Designing a small binder for a Salinisphaera plasmid stabilization protein

The chemical problem at this site is to cover a greasy helical surface, rich in aromatic side chains, while also satisfying the backbone of an exposed strand and the lysines and arginines nearby. The target is a plasmid stabilization system protein from Salinisphaera sp., possibly a single domain of it. Every structure and affinity here is a prediction, with no experiment behind it.

Target sequence: MQAAKLKPYPWKRLWRTFAAGTVVQIEFLRAARAEAREQAAYYQEIEAGLDECFIDELDRILALLSAYPAIGQRIAEDVRRLDLTGFPHAVVYRLEQGRLLILAISHHRRRPGYWRGRLSN

Starting binder, 84 residues: SDEELDEAVEALVGIMLYIMEKEGEPDPEEAFEKYLKKFNGEGSPVQLIFDREKGMLYLIVREGADAVAVLYRKIQELLKALAQ

The predicted pose of the binder on its target:
């Protein structure tokens, strides 16, 4: 086997990070909250109960991000993205000191990076 | 970059440990060792080897592999399994 890189990670350090159970506070930009409401309303119109499924999945993803902010893949210098399961949306967020700022609840069909104007705030 | 790689490894290990805790695993080190055998799929260019005796986790990346992309793909797979 030809290995280009081998990196060691002390288990005690990985374990302490996990065991600390630290959660990061989540804040929504106004535009991102509006997107969540709009998408839930859309699903309500399609099928009774589908909006609840969307909200449950969004809440699940937000809880995971609160506990593990780095599970989203970087898409810009300080911006990360994590897809919802079963819905064509992603949480786009910025990890800041002390909080996780939700920039968008982005539908996959939206123009990539449309939320960038929200960063000038 | 090494920073991105470290973040991805820490995130993946964190999610694996979270899943094992949810499943009620009584010995997290033993369970983690077994879990990694599933992660190190056939022919994978990225492998995680846990040396329990030395208390070290080793990331082995094959020449030419995009390890960050592979690790985040695995994270997404684990998150989808949690949704079930």
């Amino acid at each position: 086997m030809q290995a280009a890189k081998l990196k060691p990670y002390p288990w005690k350090r990985l374990w302490r990070t996990f065991a600390a159970g630290t959660v990061v506070q989540i804040e929504f930009l106004r535009a991102a909250r509006a997107e969540a409401r709009e998408q839930a309303a859309y699903y309500q119109e399609i099928e009774a109960g589908l909006d609840e499924c969307f909200i449950d999945e969004l809440d699940r993803i937000l809880a995971l991000l609160s506990a593990y902010p780095a599970i989203g893949q970087r898409i810009a210098e300080d911006v990360r993205r994590l897809d919802l399961t079963g819905f064509p949306h992603a949480v786009v967020y910025r990890l800041e000191q002390g909080r996780l700022l939700i920039l968008a609840i982005s539908h996959h069909r939206r123009r990539p990076g449309y939320w960038r104007g929200r960063l000038s705030n | 970059s090494d920073e991105e790689l470290d973040e991805a490894v820490e995130a993946l290990v964190g999610i694996m440990l979270y899943i094992m805790e949810k499943e009620g695993e009584p010995d997290p080190e033993e369970a983690f060792e077994k879990y990694l055998k599933k992660f190190n799929g056939e022919g994978s260019p990225v492998q995680l080897i846990f040396d329990r005796e030395k208390g070290m986790l080793y990331l082995i990346v094959r020449e030419g592999a995009d390890a960050v992309a592979v690790l985040y793909r695995k994270i997404q797979e684990l998150l989808k399994a949690l949704a079930q």

The binder's first helix lies across target L14, W15, F18, Y68 and I71, while its third reaches target I71 and L82. Its second strand pairs with the target backbone from A4 to W11. Substitutions always refer to the binder. Each mutant is compared with the baseline, the best design so far, and its substitutions are dropped unless I say they are kept.

V13A, L59M and E63D leave predicted affinity about the same. Binder A13 still touches target L14, and D63 only grazes the chain's start where glutamate met target A4. Binder M59 keeps its backbone hydrogen bond to target K7 and adds packing on K7 and Y9, with no net benefit.

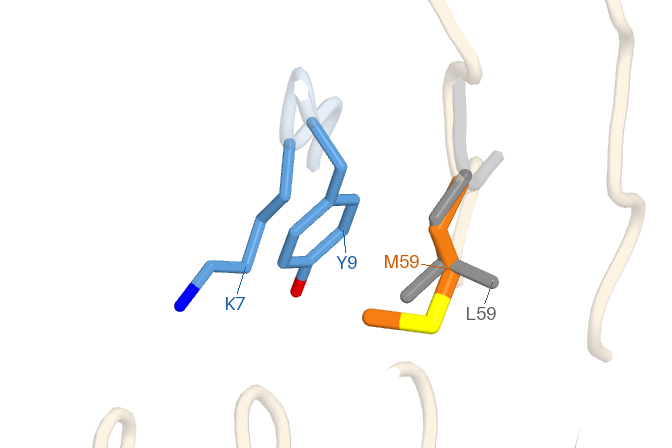
L59M beside target K7 and Y9, with the old side chain gray, the new one orange and target residues blue. The close-ups each come from a single predicted structure, whose polar contacts are dashed; the text goes by what most predictions agree on, which may be fewer bonds.

With Y18R, I75W and K80E, predicted affinity is much lower, and no reliable binding arrangement emerges. Binder Y18 had rested on target L64 and Y68, and I75 on target I71, while K80 hardly reached the target. Replacing the ring with a charge and enlarging the isoleucine could each spoil the packing.

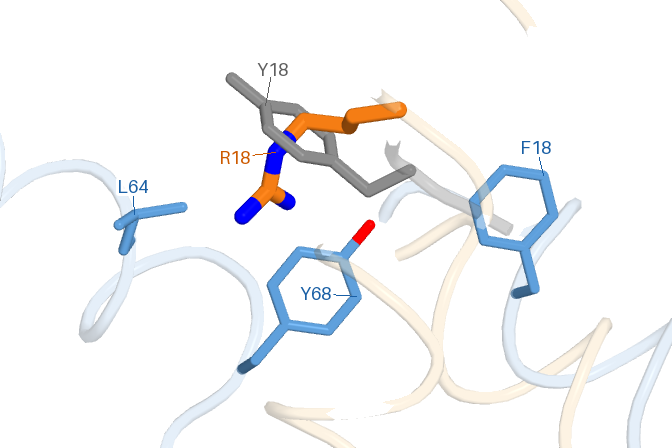
Y18R overlaid on the earlier design's pose, with target F18, L64 and Y68.

I15N and F50L also give much lower predicted affinity, with no dependable pose. Binder I15 had covered target Y68 and I71, and F50 had met target W11. Asparagine probably suits that greasy patch poorly, since burying an amide costs hydrogen bonds to water, though the smaller leucine may contribute.

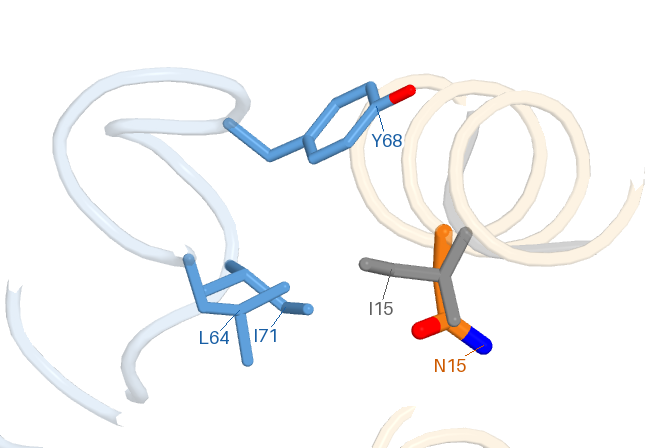
I15N near target L64, Y68 and I71.

For L5Q with V9D, predicted affinity is far lower and the complex cannot be placed with confidence. Binder L5 barely reached the target, but V9 sat against target Y9. A carboxylate against that ring is a plausible culprit, although the glutamine could also disturb the binder's own packing.

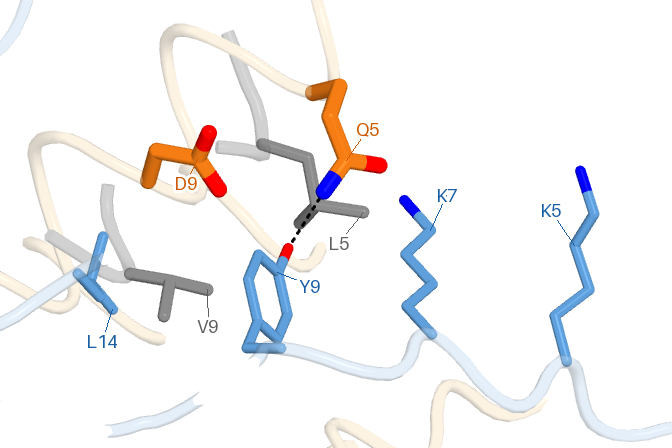
V9D and L5Q near target K5, K7, Y9 and L14.

D2G, D6E and L57F make predicted affinity much lower. Binder position 2 loses its salt bridge to target K5. Binder E6 still packs on target Y9 but lacks aspartate's hydrogen bond to it and salt bridge to target K7, so matching the charge is apparently not enough. Binder F57 keeps the strand pairing while its side chain leaves target L14 for Y9 and W11.

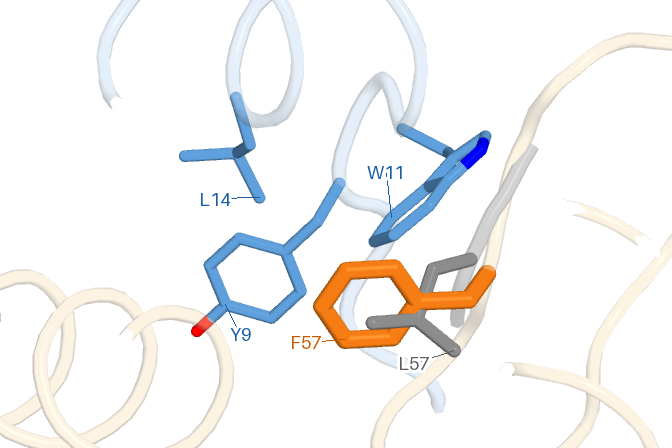
L57F with target Y9, W11 and L14.

Predicted affinity is lower with L17F and Y72R. Binder F17 adds target L14 to its aromatic neighbours. Binder R72, however, gives up tyrosine's packing on target A70, I71 and G72. It bonds to the target I71 backbone but puts a positive charge beside target R80, formerly a hydrogen bond partner, and that repulsion may offset any gain.

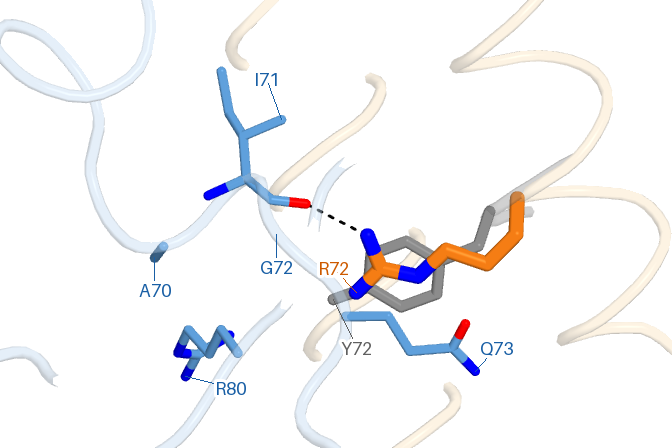
Y72R with target A70, I71, G72, Q73 and R80.

E10V, V13M and L17Y give higher predicted affinity, and this mutant becomes the baseline. Binder V10 packs on target F18, where glutamate had only brushed L14. Binder M13 extends beyond target L14 to W11 and F18, and Y17 trades target W11 for A19 while keeping W15 and F18. Binder G55 also gains a backbone bond to target K12. Fuller coverage of the aromatic helix is the likely benefit, with the credit shared among the substitutions.

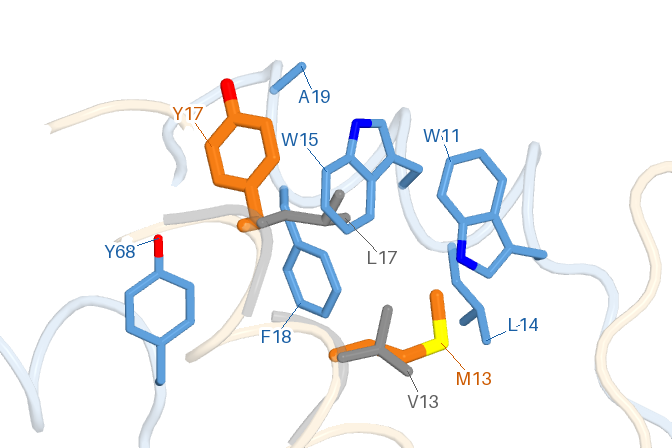
L17Y and V13M with target W11, L14, W15, F18, A19 and Y68.

D2M, A11F and Y58H leave predicted affinity much lower, without a trustworthy pose. Binder D2 had engaged target K5 and K7, and Y58 had packed on target P8. Binder A11 had fitted against target A70 and I71, where there may be no room for a phenyl ring.

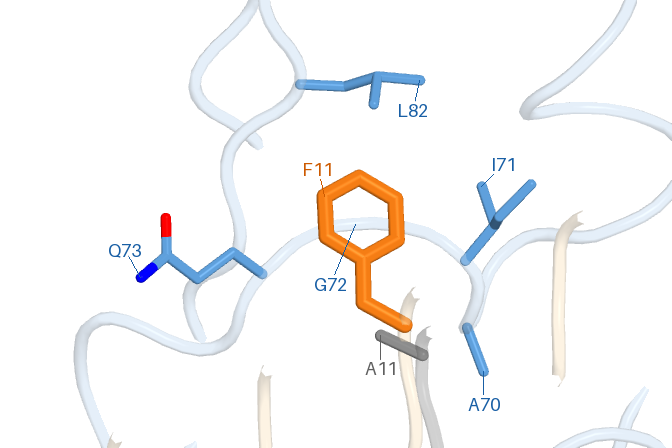
A11F with target A70, I71, G72, Q73 and L82.

With G14A, I60R and I75R, predicted affinity is higher, so all are kept in the baseline. Binder A14 packs on target F18 and I71 where glycine made little contact, and alanine generally favors a helix. Binder R60 retains the contact with target L6. Binder R75 packs on target I71, which isoleucine had come to barely reach, and on L82, while hydrogen bonding to the I71 backbone. Arginine seems suited here because it has a greasy stem and a polar tip. Meanwhile, binder Q76 gains a bond to the target D83 backbone, and binder Y72 loses its hold on target A70 and I71.

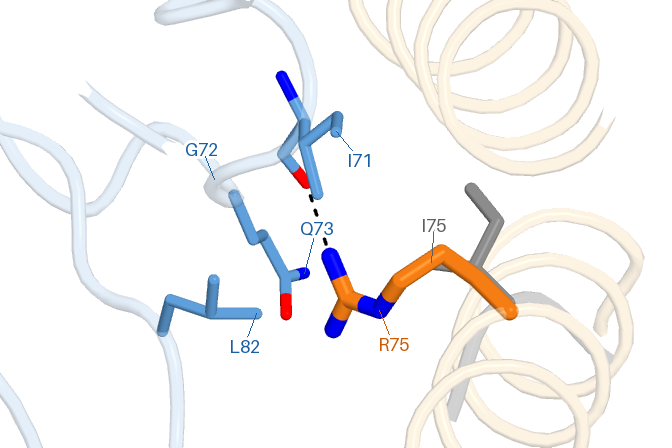
I75R with target I71, G72, Q73 and L82.

A14G plus Y72R yields far lower predicted affinity and no convincing pose. This removes the methyl touching target F18 and I71 and the ring touching target Q73. Earlier baselines managed with glycine, so I suspect the arginine or the combination.

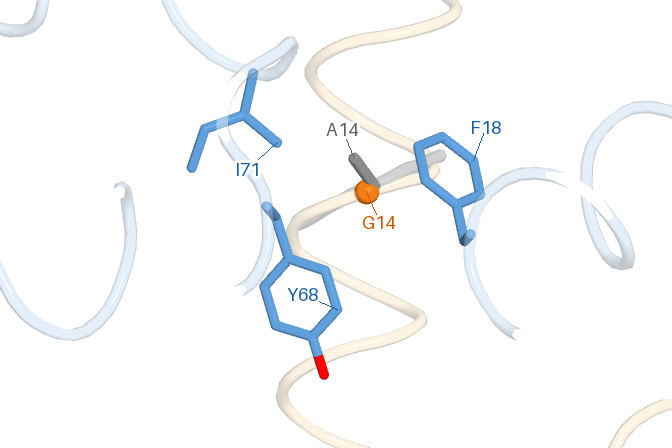
A14G near target F18, Y68 and I71.

Predicted affinity comes out lower for D6R, L57P and Q76N. Binder R6 packs on target Y9 and W11 but loses aspartate's polar bonds to K7 and Y9. Proline has no backbone NH to donate, and binder position 57 loses its strand pairing with target Y9. The shorter binder N76 no longer reaches target D83. Any of these losses could matter.

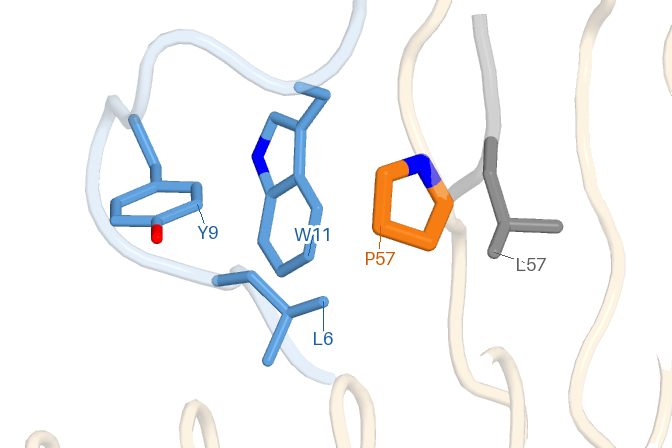
L57P with target L6, Y9 and W11.

D2E, Y17F and Y72R result in much lower predicted affinity. Binder E2 gains a salt bridge to target K7, and R72 still touches target Q73. Binder F17 shifts from target A19 and Y68 toward W11 and L14, while binder V10 and M13 lose target F18. The tyrosine hydroxyl may help position the ring, but both F17 mutants also carry Y72R, so their effects cannot be separated.

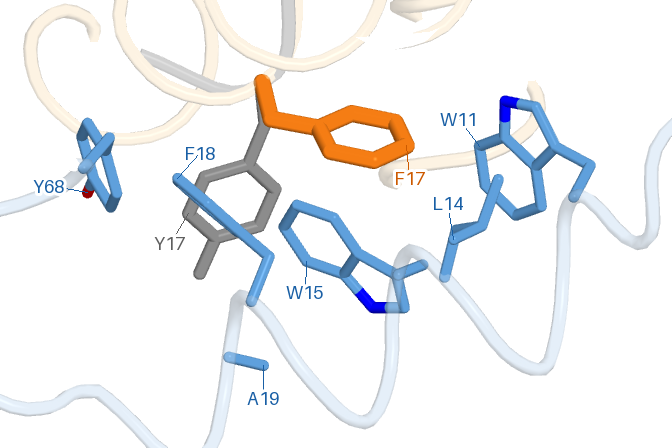
Y17F with target W11, L14, W15, F18, A19 and Y68.

Combining Y17W and R75N gives far lower predicted affinity. Binder W17 keeps tyrosine's partners, whereas N75 loses steady contact with target I71 and L82. That suggests asparagine is too short, though the bulkier ring may also matter, and binder G55 loses its bond to target K12.

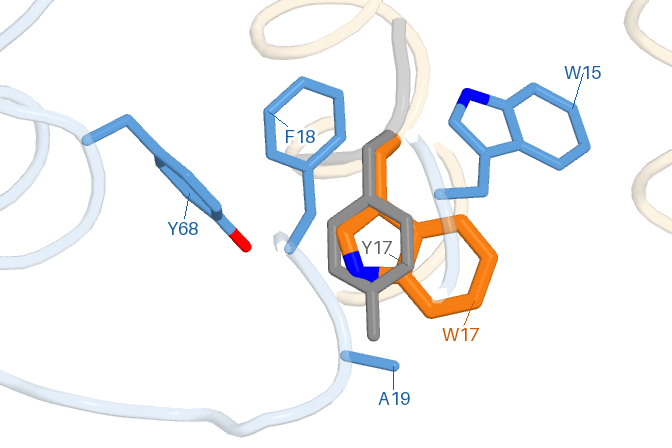
Y17W with target W15, F18, A19 and Y68.

For Y17R, Y72F and K80R, predicted affinity is again much lower. Binder R17 keeps target W15, F18 and A19 but loses Y68. Binder F72 only skims target Q73, and position 80 stays on target T85. The unchanged binder A14 and R75 both stop packing on target I71, so the damage may spread beyond the substituted sites.

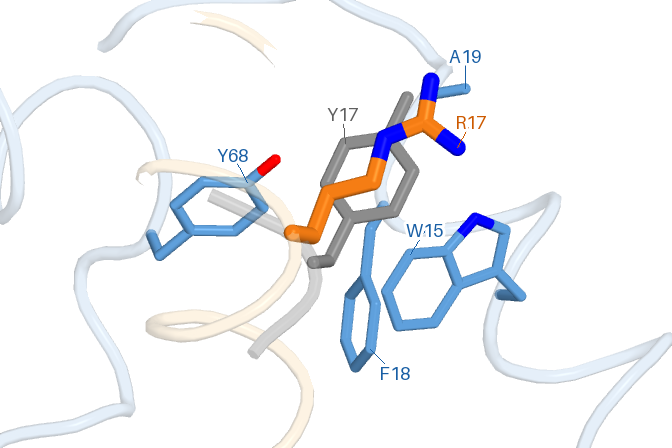
Y17R with target W15, F18, A19 and Y68.

A11F, V61A and R75L produce much lower predicted affinity, with no credible pose. Binder V61 had hardly touched target A4, but A11 and R75 both met target I71. Phenylalanine may crowd that spot, and leucine's side chain cannot replace arginine's hydrogen bond.

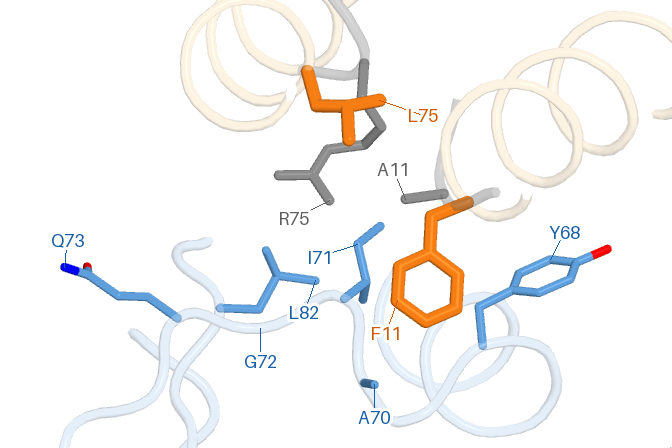
A11F and R75L with target Y68, A70, I71, G72, Q73 and L82.

Predicted affinity is higher with L5V and M20I, which join the baseline. Binder V5 grazes target K7 and Y9 as leucine did, and I20 packs on target W15 as methionine did. Elsewhere, binder D2 gains a salt bridge to target K7 and binder F32 reaches target W15, but other contacts disappear, including binder E7's salt bridge to target R80. The contacts do not clearly explain the gain.

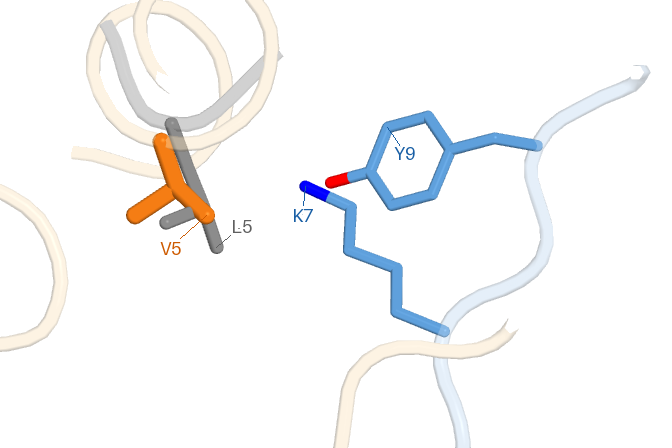
L5V near target K7 and Y9.

With A14L, E63N and Q76L, predicted affinity is far lower. Binder L14 adds target Y68 to F18 and I71, and N63 merely brushes target Q2. Binder L76 loses the bond to target D83, while binder R75 stops packing on target I71 and binder L79 leaves target I61 and L82. Extra bulk at position 14 or the missing amide at 76 may unseat the third helix.

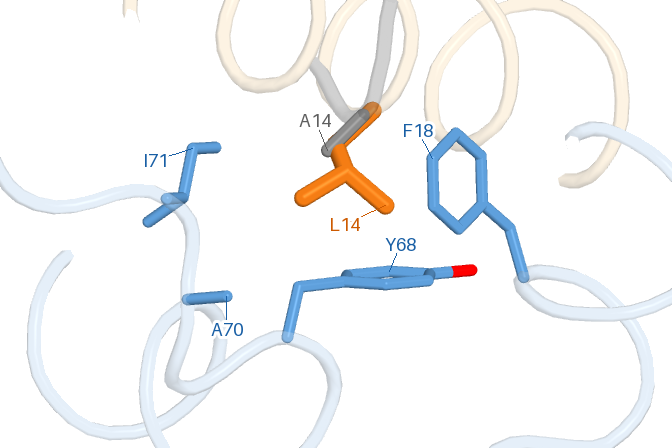
A14L with target F18, Y68, A70 and I71.

V9I and F32W leave predicted affinity essentially unchanged. Binder I9 still meets target Y9, and W32 still meets target W11 and W15. Both positions seem to tolerate a larger side chain of similar character.

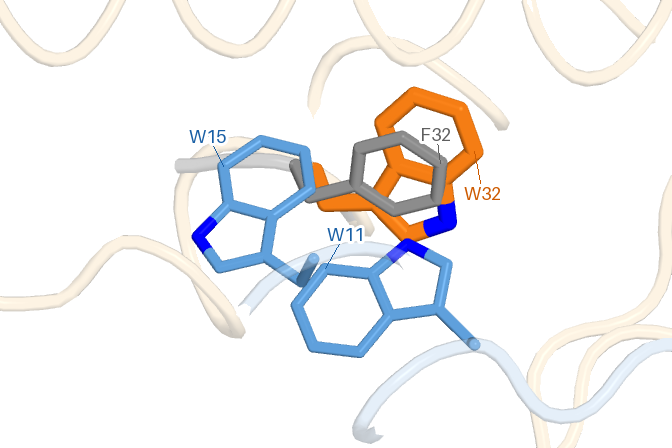
F32W with target W11 and W15.

F50L, L57I and A83L give much lower predicted affinity. Binder L50 and I57 keep their predecessors' contacts, and L83 gains packing on target E57, R60 and I61. However, binder D2 loses its salt bridge to target K7, binder G55 its bond to target K12, and binder R75 its packing on target I71. The new contacts apparently fail to compensate.

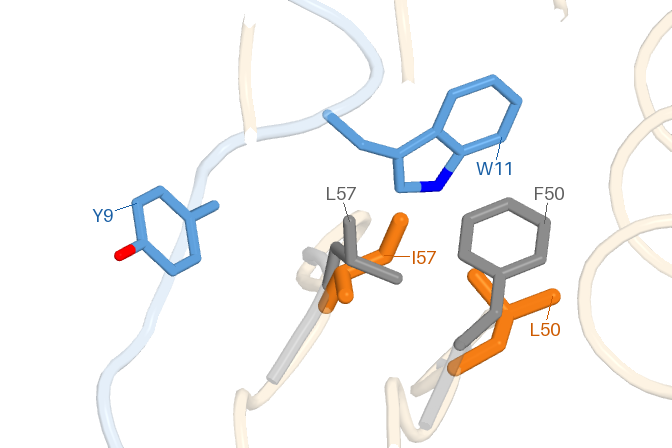
L57I and F50L with target Y9 and W11.

The best design overall carries L5V, E10V, V13M, G14A, L17Y, M20I, I60R and I75R. Its interface is modelled with confidence, and its predicted affinity is much higher than the starting binder's.

Final binder: SDEEVDEAVVALMAIMYYIIEKEGEPDPEEAFEKYLKKFNGEGSPVQLIFDREKGMLYLRVREGADAVAVLYRKRQELLKALAQ

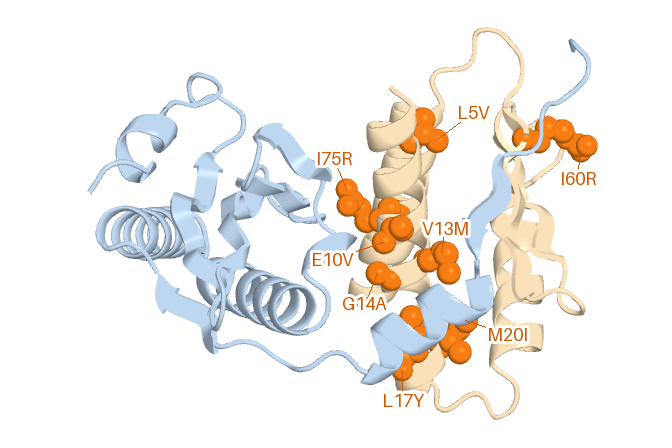
The whole final complex, with the target pale blue, the binder pale orange and side chains that differ from the start as orange spheres.

The predictions favor a binder that covers target W11, L14, W15 and F18 with nonpolar side chains at positions 10, 13 and 20, tyrosine at 17, and aromatics at 32 and 50. Around target L64, Y68 and I71, they favor small alanines at binder positions 11 and 14, with I15 and Y18 alongside. Binder G55, L57 and L59 supply the strand pairing, while acidic D2 and D6 meet target K7 and nonpolar V9 meets target Y9. On the binder's third helix, the preferred set is Y72 with R75 and Q76, whose side chains reach the target backbone.

The changes to avoid are bulk at binder positions 11 and 14, polar or charged replacements at 9, 15 and 18, proline in the paired strand, arginine at 72, and shorter side chains at 75 and 76. Since every mutant combines substitutions, these preferences are inferences about individual positions.